The target was an archaeal flavodoxin-like domain-containing protein.

Target sequence: MIIELYHASRFGNGQRVAEEFKKVMEKRGHVVNLHHIKNSRPKSIAPADLYVFGSPTRIGRPIGSMRRFLKKIDLPEGTRYAVFATHGEAVPDKKTGKRPTEEEMARWRRTIPEIDAILKGKGMVKVAAMMFFVSGVNLRGTLVEGWERRVEDFASLIAQSSSQ

Starting minibinder sequence: SSEYDAMNRSEKFDYLIGAATELLRKGLGTPAEMAELQDLDDQAEEVNADGSLSQAEKDRRAGVIYAKMIATIDEIIRRAQ

Structure prediction before any mutation:
Amino acid sequence: MIIELYHASRFGNGQRVAEEFKKVMEKRGHVVNLHHIKNSRPKSIAPADLYVFGSPTRIGRPIGSMRRFLKKIDLPEGTRYAVFATHGEAVPDKKTGKRPTEEEMARWRRTIPEIDAILKGKGMVKVAAMMFFVSGVNLRGTLVEGWERRVEDFASLIAQSSSQ
Amino acid sequence: SSEYDAMNRSEKFDYLIGAATELLRKGLGTPAEMAELQDLDDQAEEVNADGSLSQAEKDRRAGVIYAKMIATIDEIIRRAQ
């Protein structure tokens, strides 16, 4: 496959995920071209067999530059996509020691659902999604241990969807 | 606060985004208030990413945006007490 990956990494973690994804998929016999949306025009997207979009999470959502980029892209109906998000890890409340509930986590884990809403609204077809967690404040930390395996899992989800 | 005032532009941005995210995590703020904070985050990122602006102009424009974020965050916190 020819895969075009567009990301909006600010602090390097999304870029590191994208670079590992390229490495993994190229070992599997695919071509992956990496793009940062700051250097890309949404109306000049190259033809590909699969598009991958990656966004940091900011206040529970994809960053605004990624949202605006995705709203402007023009790709044929039925175009296949996969999506990943970088996201702060869930930590216990410092005061109570309690971990967040599923309802609480759903409030701030909106990056992938919101990207899906935009792209499915354009007639695109989702093939996979993956969240990658970052330690520390505001995605400035490092990717949580096991993230390379999550990239392998993401690649495997893409392969499973392609066998339809 | 005086600690906030000593921060550079990037540190202030991170502090405010962290505060807004904590409010979201706790289910505080109306949908309209959270949407405003998200829009202000987008505006601040656009300022920071604008290669045509001097650092001084980025600081000035960011200062206006951060003041609006602080006002909204403080109102949500005051109302929750």

All structures and outcomes described here are model predictions, and none was checked by experiment.

The first mutant, D14N in helix 2 of the binder, scored about level with the starting design, which remained the current lead. D14 had packed against target R140, formed a salt bridge with it, and hydrogen-bonded through its backbone to target N138. Asparagine, similar in shape but neutral, gave up only the salt bridge, while binder T21 picked up a contact with target W108. The charge therefore seemed dispensable in this setting.

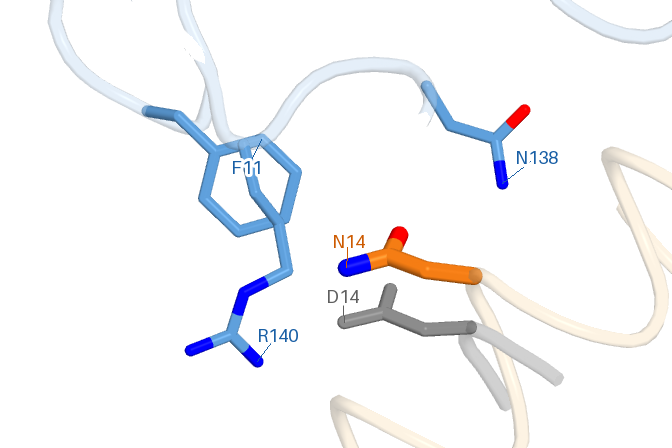
D14N beside target F11, N138 and R140, with the old side chain in gray, the new one in orange and target residues in blue. Each close-up shows one of several predicted models, with close polar atoms joined by dashes; the description keeps to bonds found in a majority of the models.

With D42L, in helix 3, the modelled interface deteriorated, and the mutation was dropped. The aspartate had only grazed target G64, R67 and R68. Leucine settled against G64 and R68, while binder L24 lost its contact with target R107. The added packing may not have repaid the removal of a negative charge beside the arginines.

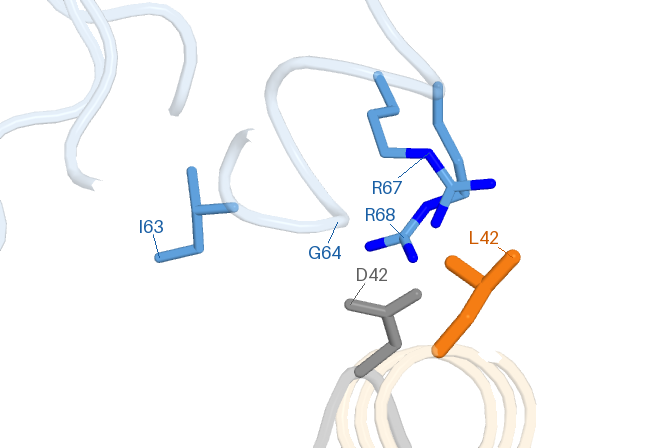
D42L with target I63, G64, R67 and R68.

A20F, in helix 2, was predicted to destabilize the complex severely and was also set aside. A20 had sat directly against target I59. The mutant could not be placed on the target reliably, so its contacts are unknown, but the likely explanation is that a phenyl ring did not fit where a methyl group had.

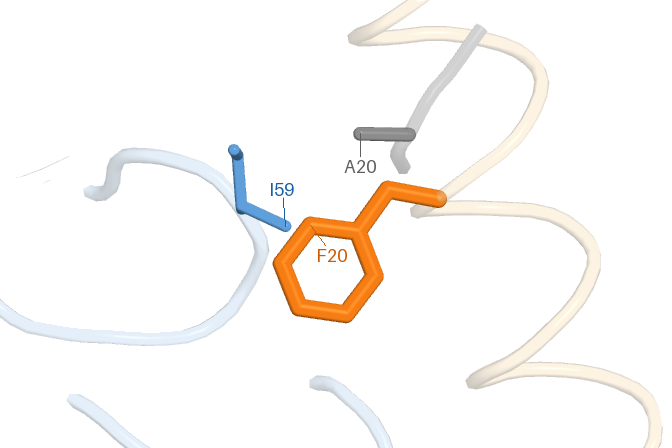
A20F with target I59.

The D42W mutant scored much like the current lead and did not replace it. Where aspartate had made glancing contacts, tryptophan lay against target R61 and R67 and hydrogen-bonded to the backbone of target P62. The binder shifted, gaining packing from D41 and a salt bridge from E45, both to target R58, but losing the links from D14 to target N138 and from L24 to target R107. Gains and losses apparently cancelled, so an acid at position 42 was not indispensable.

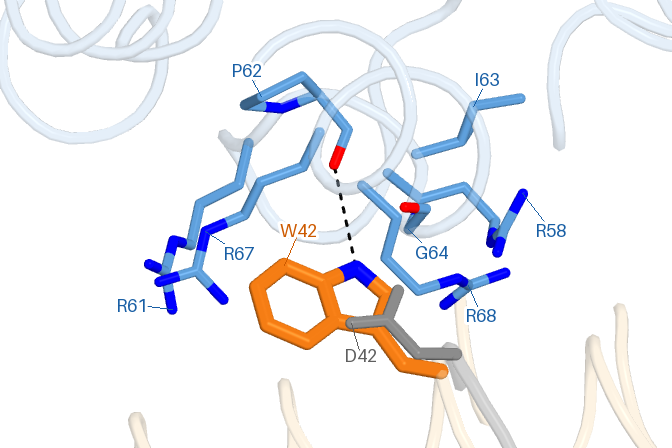
D42W among target R58, R61, P62, R67 and R68.

E46I, in helix 3, made the modelled interaction stronger, and this mutant became the current lead. The glutamate had both packed against target R68 and formed a salt bridge with it. Isoleucine kept only the packing, and binder L24 lost touch with target R107. Exposed salt bridges often contribute little because both charges must shed water, so a nonpolar neighbour may have suited the arginine's aliphatic stem better, though the contacts alone do not establish that.

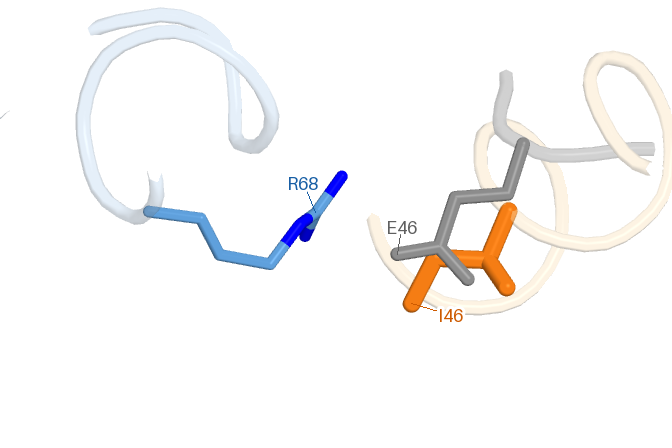
E46I next to target R68.

Adding A49L, a turn further along helix 3, improved the modelled interface, and it was carried forward with E46I. Alanine had made no lasting contact, and leucine merely brushed target S65. The clearer changes were on helix 2, where D14 now met target F11 and R25 hydrogen-bonded to the backbone of target G88 and E89. The benefit may thus have been indirect, arising from how the binder was seated.

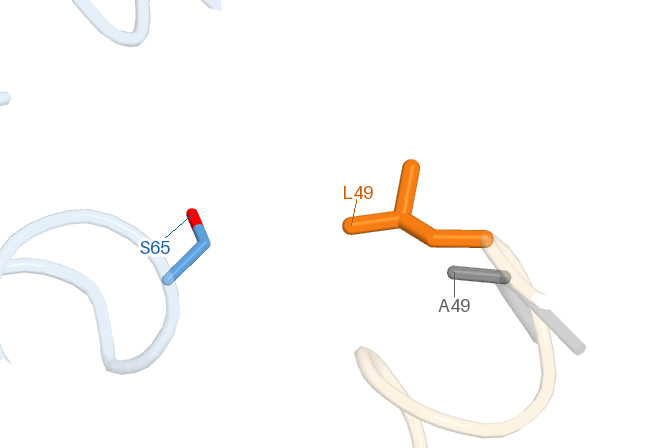
A49L next to target S65.

F13A, in helix 2, scored below the current lead and was not kept. The ring had rested against target R10 and R58, whereas alanine held on to neither. Binder D14 also lost its contact with target F11, I17 its packing on target I59, and R25 its hydrogen bond to target G88. Aromatic rings pair well with arginine side chains, and this one probably helped hold the whole helix in place.

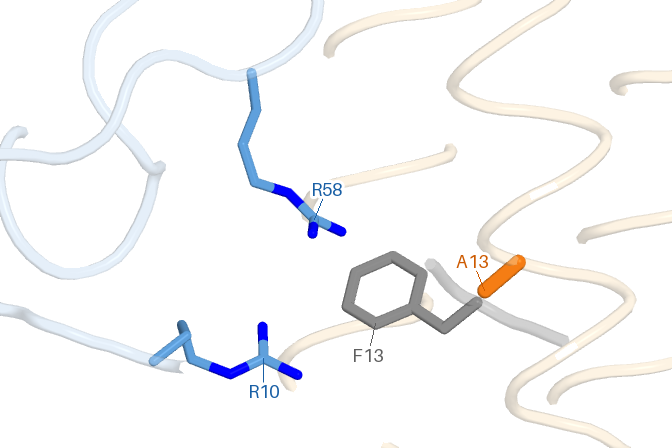
F13A with target R10 and R58.

I17A, one turn along the same helix, was predicted to stabilize the complex and joined E46I and A49L in the current lead. Isoleucine had touched target R58 and I59, and alanine reached only I59. In exchange, the backbone of binder F13 hydrogen-bonded to R58, binder T21 hydrogen-bonded to the backbone of I59, and binder D41 packed against I59. My reading is that the branched side chain had been keeping its neighbours from closing onto this target loop.

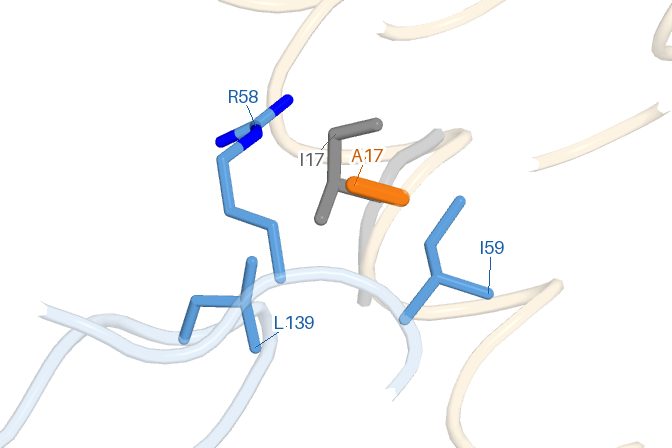
I17A with target R58, I59 and L139.

L24Y, in helix 2, left the modelled interaction essentially unchanged, so leucine stayed. Tyrosine preserved the leucine's packing against target I59 and W108, and added a contact with target G60 and a hydrogen bond to the backbone of target R107. Binder A17, however, came away from I59. There appeared to be room for a ring here, but no net reward for it.

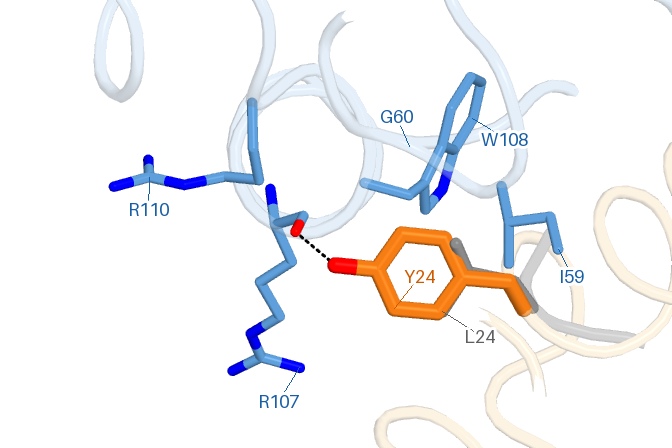
L24Y among target I59, G60, R107 and W108.

The L49D mutant scored on a par with the current lead and was not adopted. Leucine had lightly touched target S65 and R68, whereas aspartate formed a salt bridge with target K38. Binder S10 and D14 gained contacts with target R140, but binder A17 and Q38 lost theirs with target I59. The new interactions seem to have been offset by a looser fit around I59.

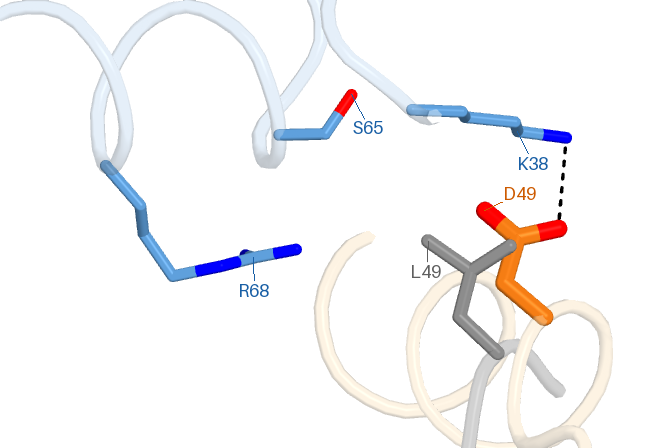
L49D with target K38, S65 and R68.

With R25M, in helix 2, the modelled interface neither improved nor deteriorated, and arginine was retained. R25 had lain against target W108 and hydrogen-bonded to the backbone of target E89. Methionine lost that bond but kept W108, reached target P100, and hydrogen-bonded through its own backbone to target R107. Elsewhere in the binder, S10 and D14 engaged target R140, T21 exchanged its bond to target I59 for packing on W108, and L24 lost W108. It looked like an even trade.

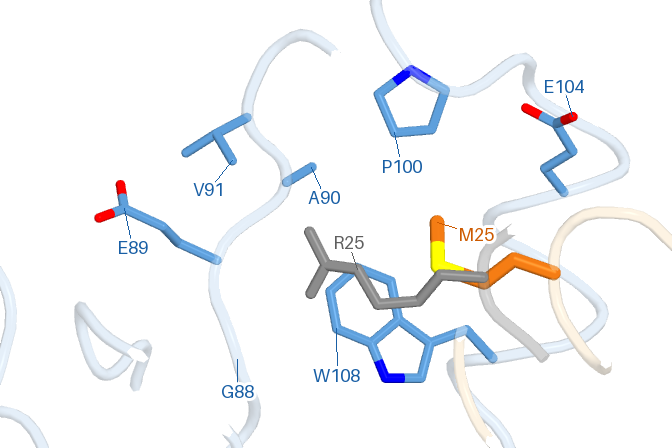
R25M among target E89, P100, E104 and W108.

F13Y made no appreciable difference to the predicted stability of the complex, and the current lead stood. Tyrosine reproduced the phenylalanine's packing against target R10 and R58 and its backbone hydrogen bond to R58, adding a side-chain hydrogen bond to that same arginine. Taken with F13A, this suggested that the ring mattered and the hydroxyl was optional.

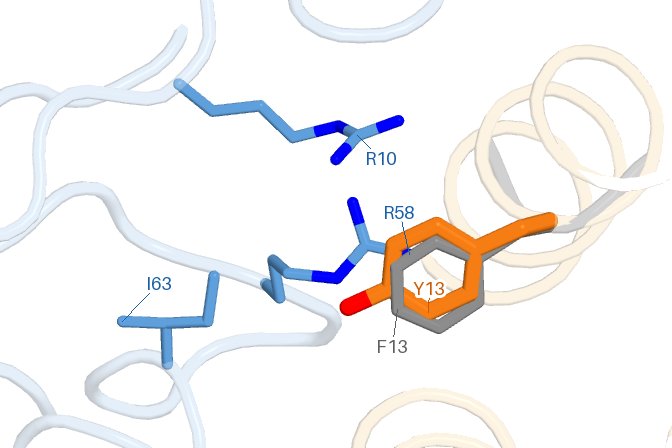
F13Y with target R10, R58 and I63.

S10E, in helix 2, scored about the same as the current lead and was left out. The serine's hydrogen bond to target R10 became a salt bridge. One polar contact replaced another, and any extra attraction was perhaps spent on desolvating and ordering the longer side chain.

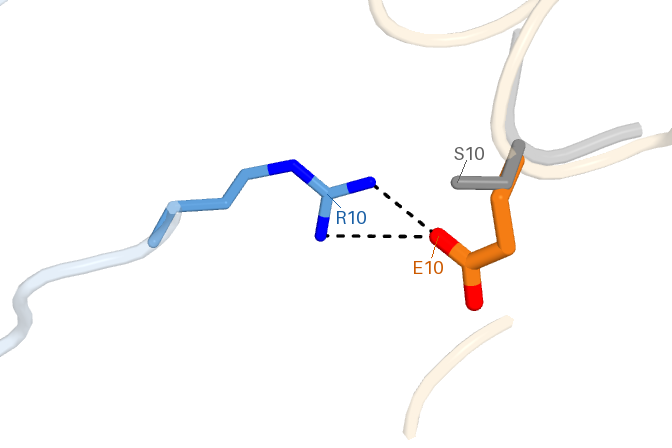
S10E next to target R10.

After G18M, also in helix 2, the modelled interaction was about as strong as before, so glycine remained. It had scarcely reached target L139, while methionine packed against both N138 and L139 of the target. As with L24Y, binder A17 lost its contact with target I59, which may have cancelled the benefit of covering more surface.

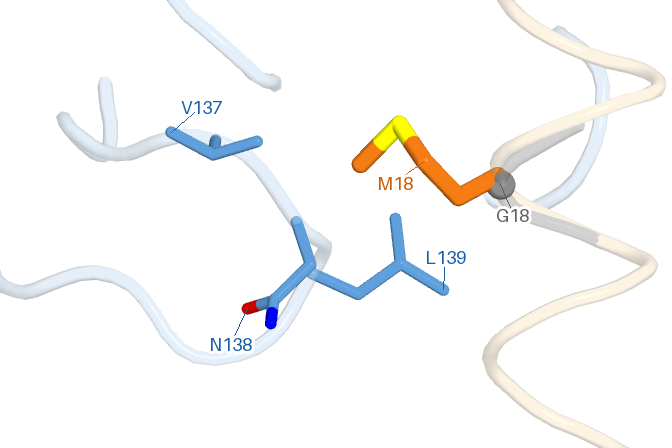
G18M with target V137, N138 and L139.

The R25S mutant scored neither clearly above nor below the current lead and was not taken up. Serine still touched target W108 but lacked the arginine's hydrogen bond to the backbone of target E89. Meanwhile, binder L24 packed against target R107, and the backbone of binder G29 hydrogen-bonded to it. Together with R25M, this implied that the bond to E89 was replaceable.

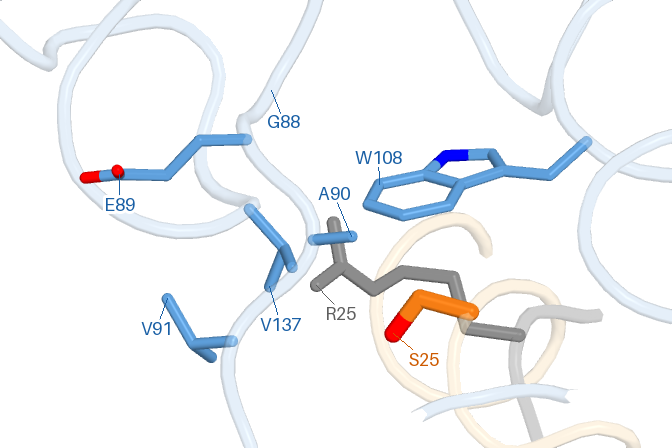
R25S among target G88, E89, V91 and W108.

The best design overall carried I17A, E46I and A49L. It scored far above the starting design, and its interface was predicted with confidence.

Final sequence: SSEYDAMNRSEKFDYLAGAATELLRKGLGTPAEMAELQDLDDQAEIVNLDGSLSQAEKDRRAGVIYAKMIATIDEIIRRAQ

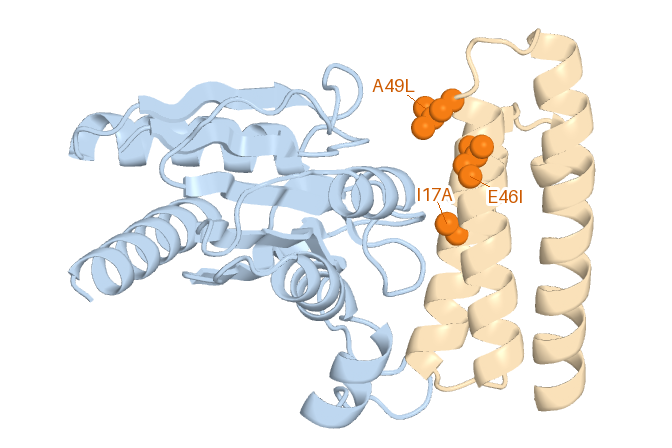
The final complex, with the target in pale blue, the binder in pale orange and the side chains that differ from the start as orange spheres.

The predictions favor a binder whose helices 2 and 3 fit closely around the target loop bearing R58 and I59. On the binder, that means an aromatic ring at position 13 against target R10 and R58, small side chains at 17 and 20 against target I59, and leucine or tyrosine at 24 against target I59 and W108. In the final model, binder T21 and Q38 hydrogen-bonded to the I59 backbone, while D14, D41, D42 and E45 formed salt bridges with the target's arginines. Of these, only D14 and D42 were varied, both in the starting design, and each tolerated an uncharged replacement.

Along helix 3, the models prefer isoleucine to glutamate at 46, beside target R68, and leucine to alanine at 49, although aspartate later served about as well there. Binder positions 10, 18 and 25 appear permissive. The changes to avoid are bulk at 20 above all, a return to isoleucine at 17, loss of the ring at 13, and leucine at 42. Extra contacts around the edges brought no predicted gain when the fit against target I59 loosened with them.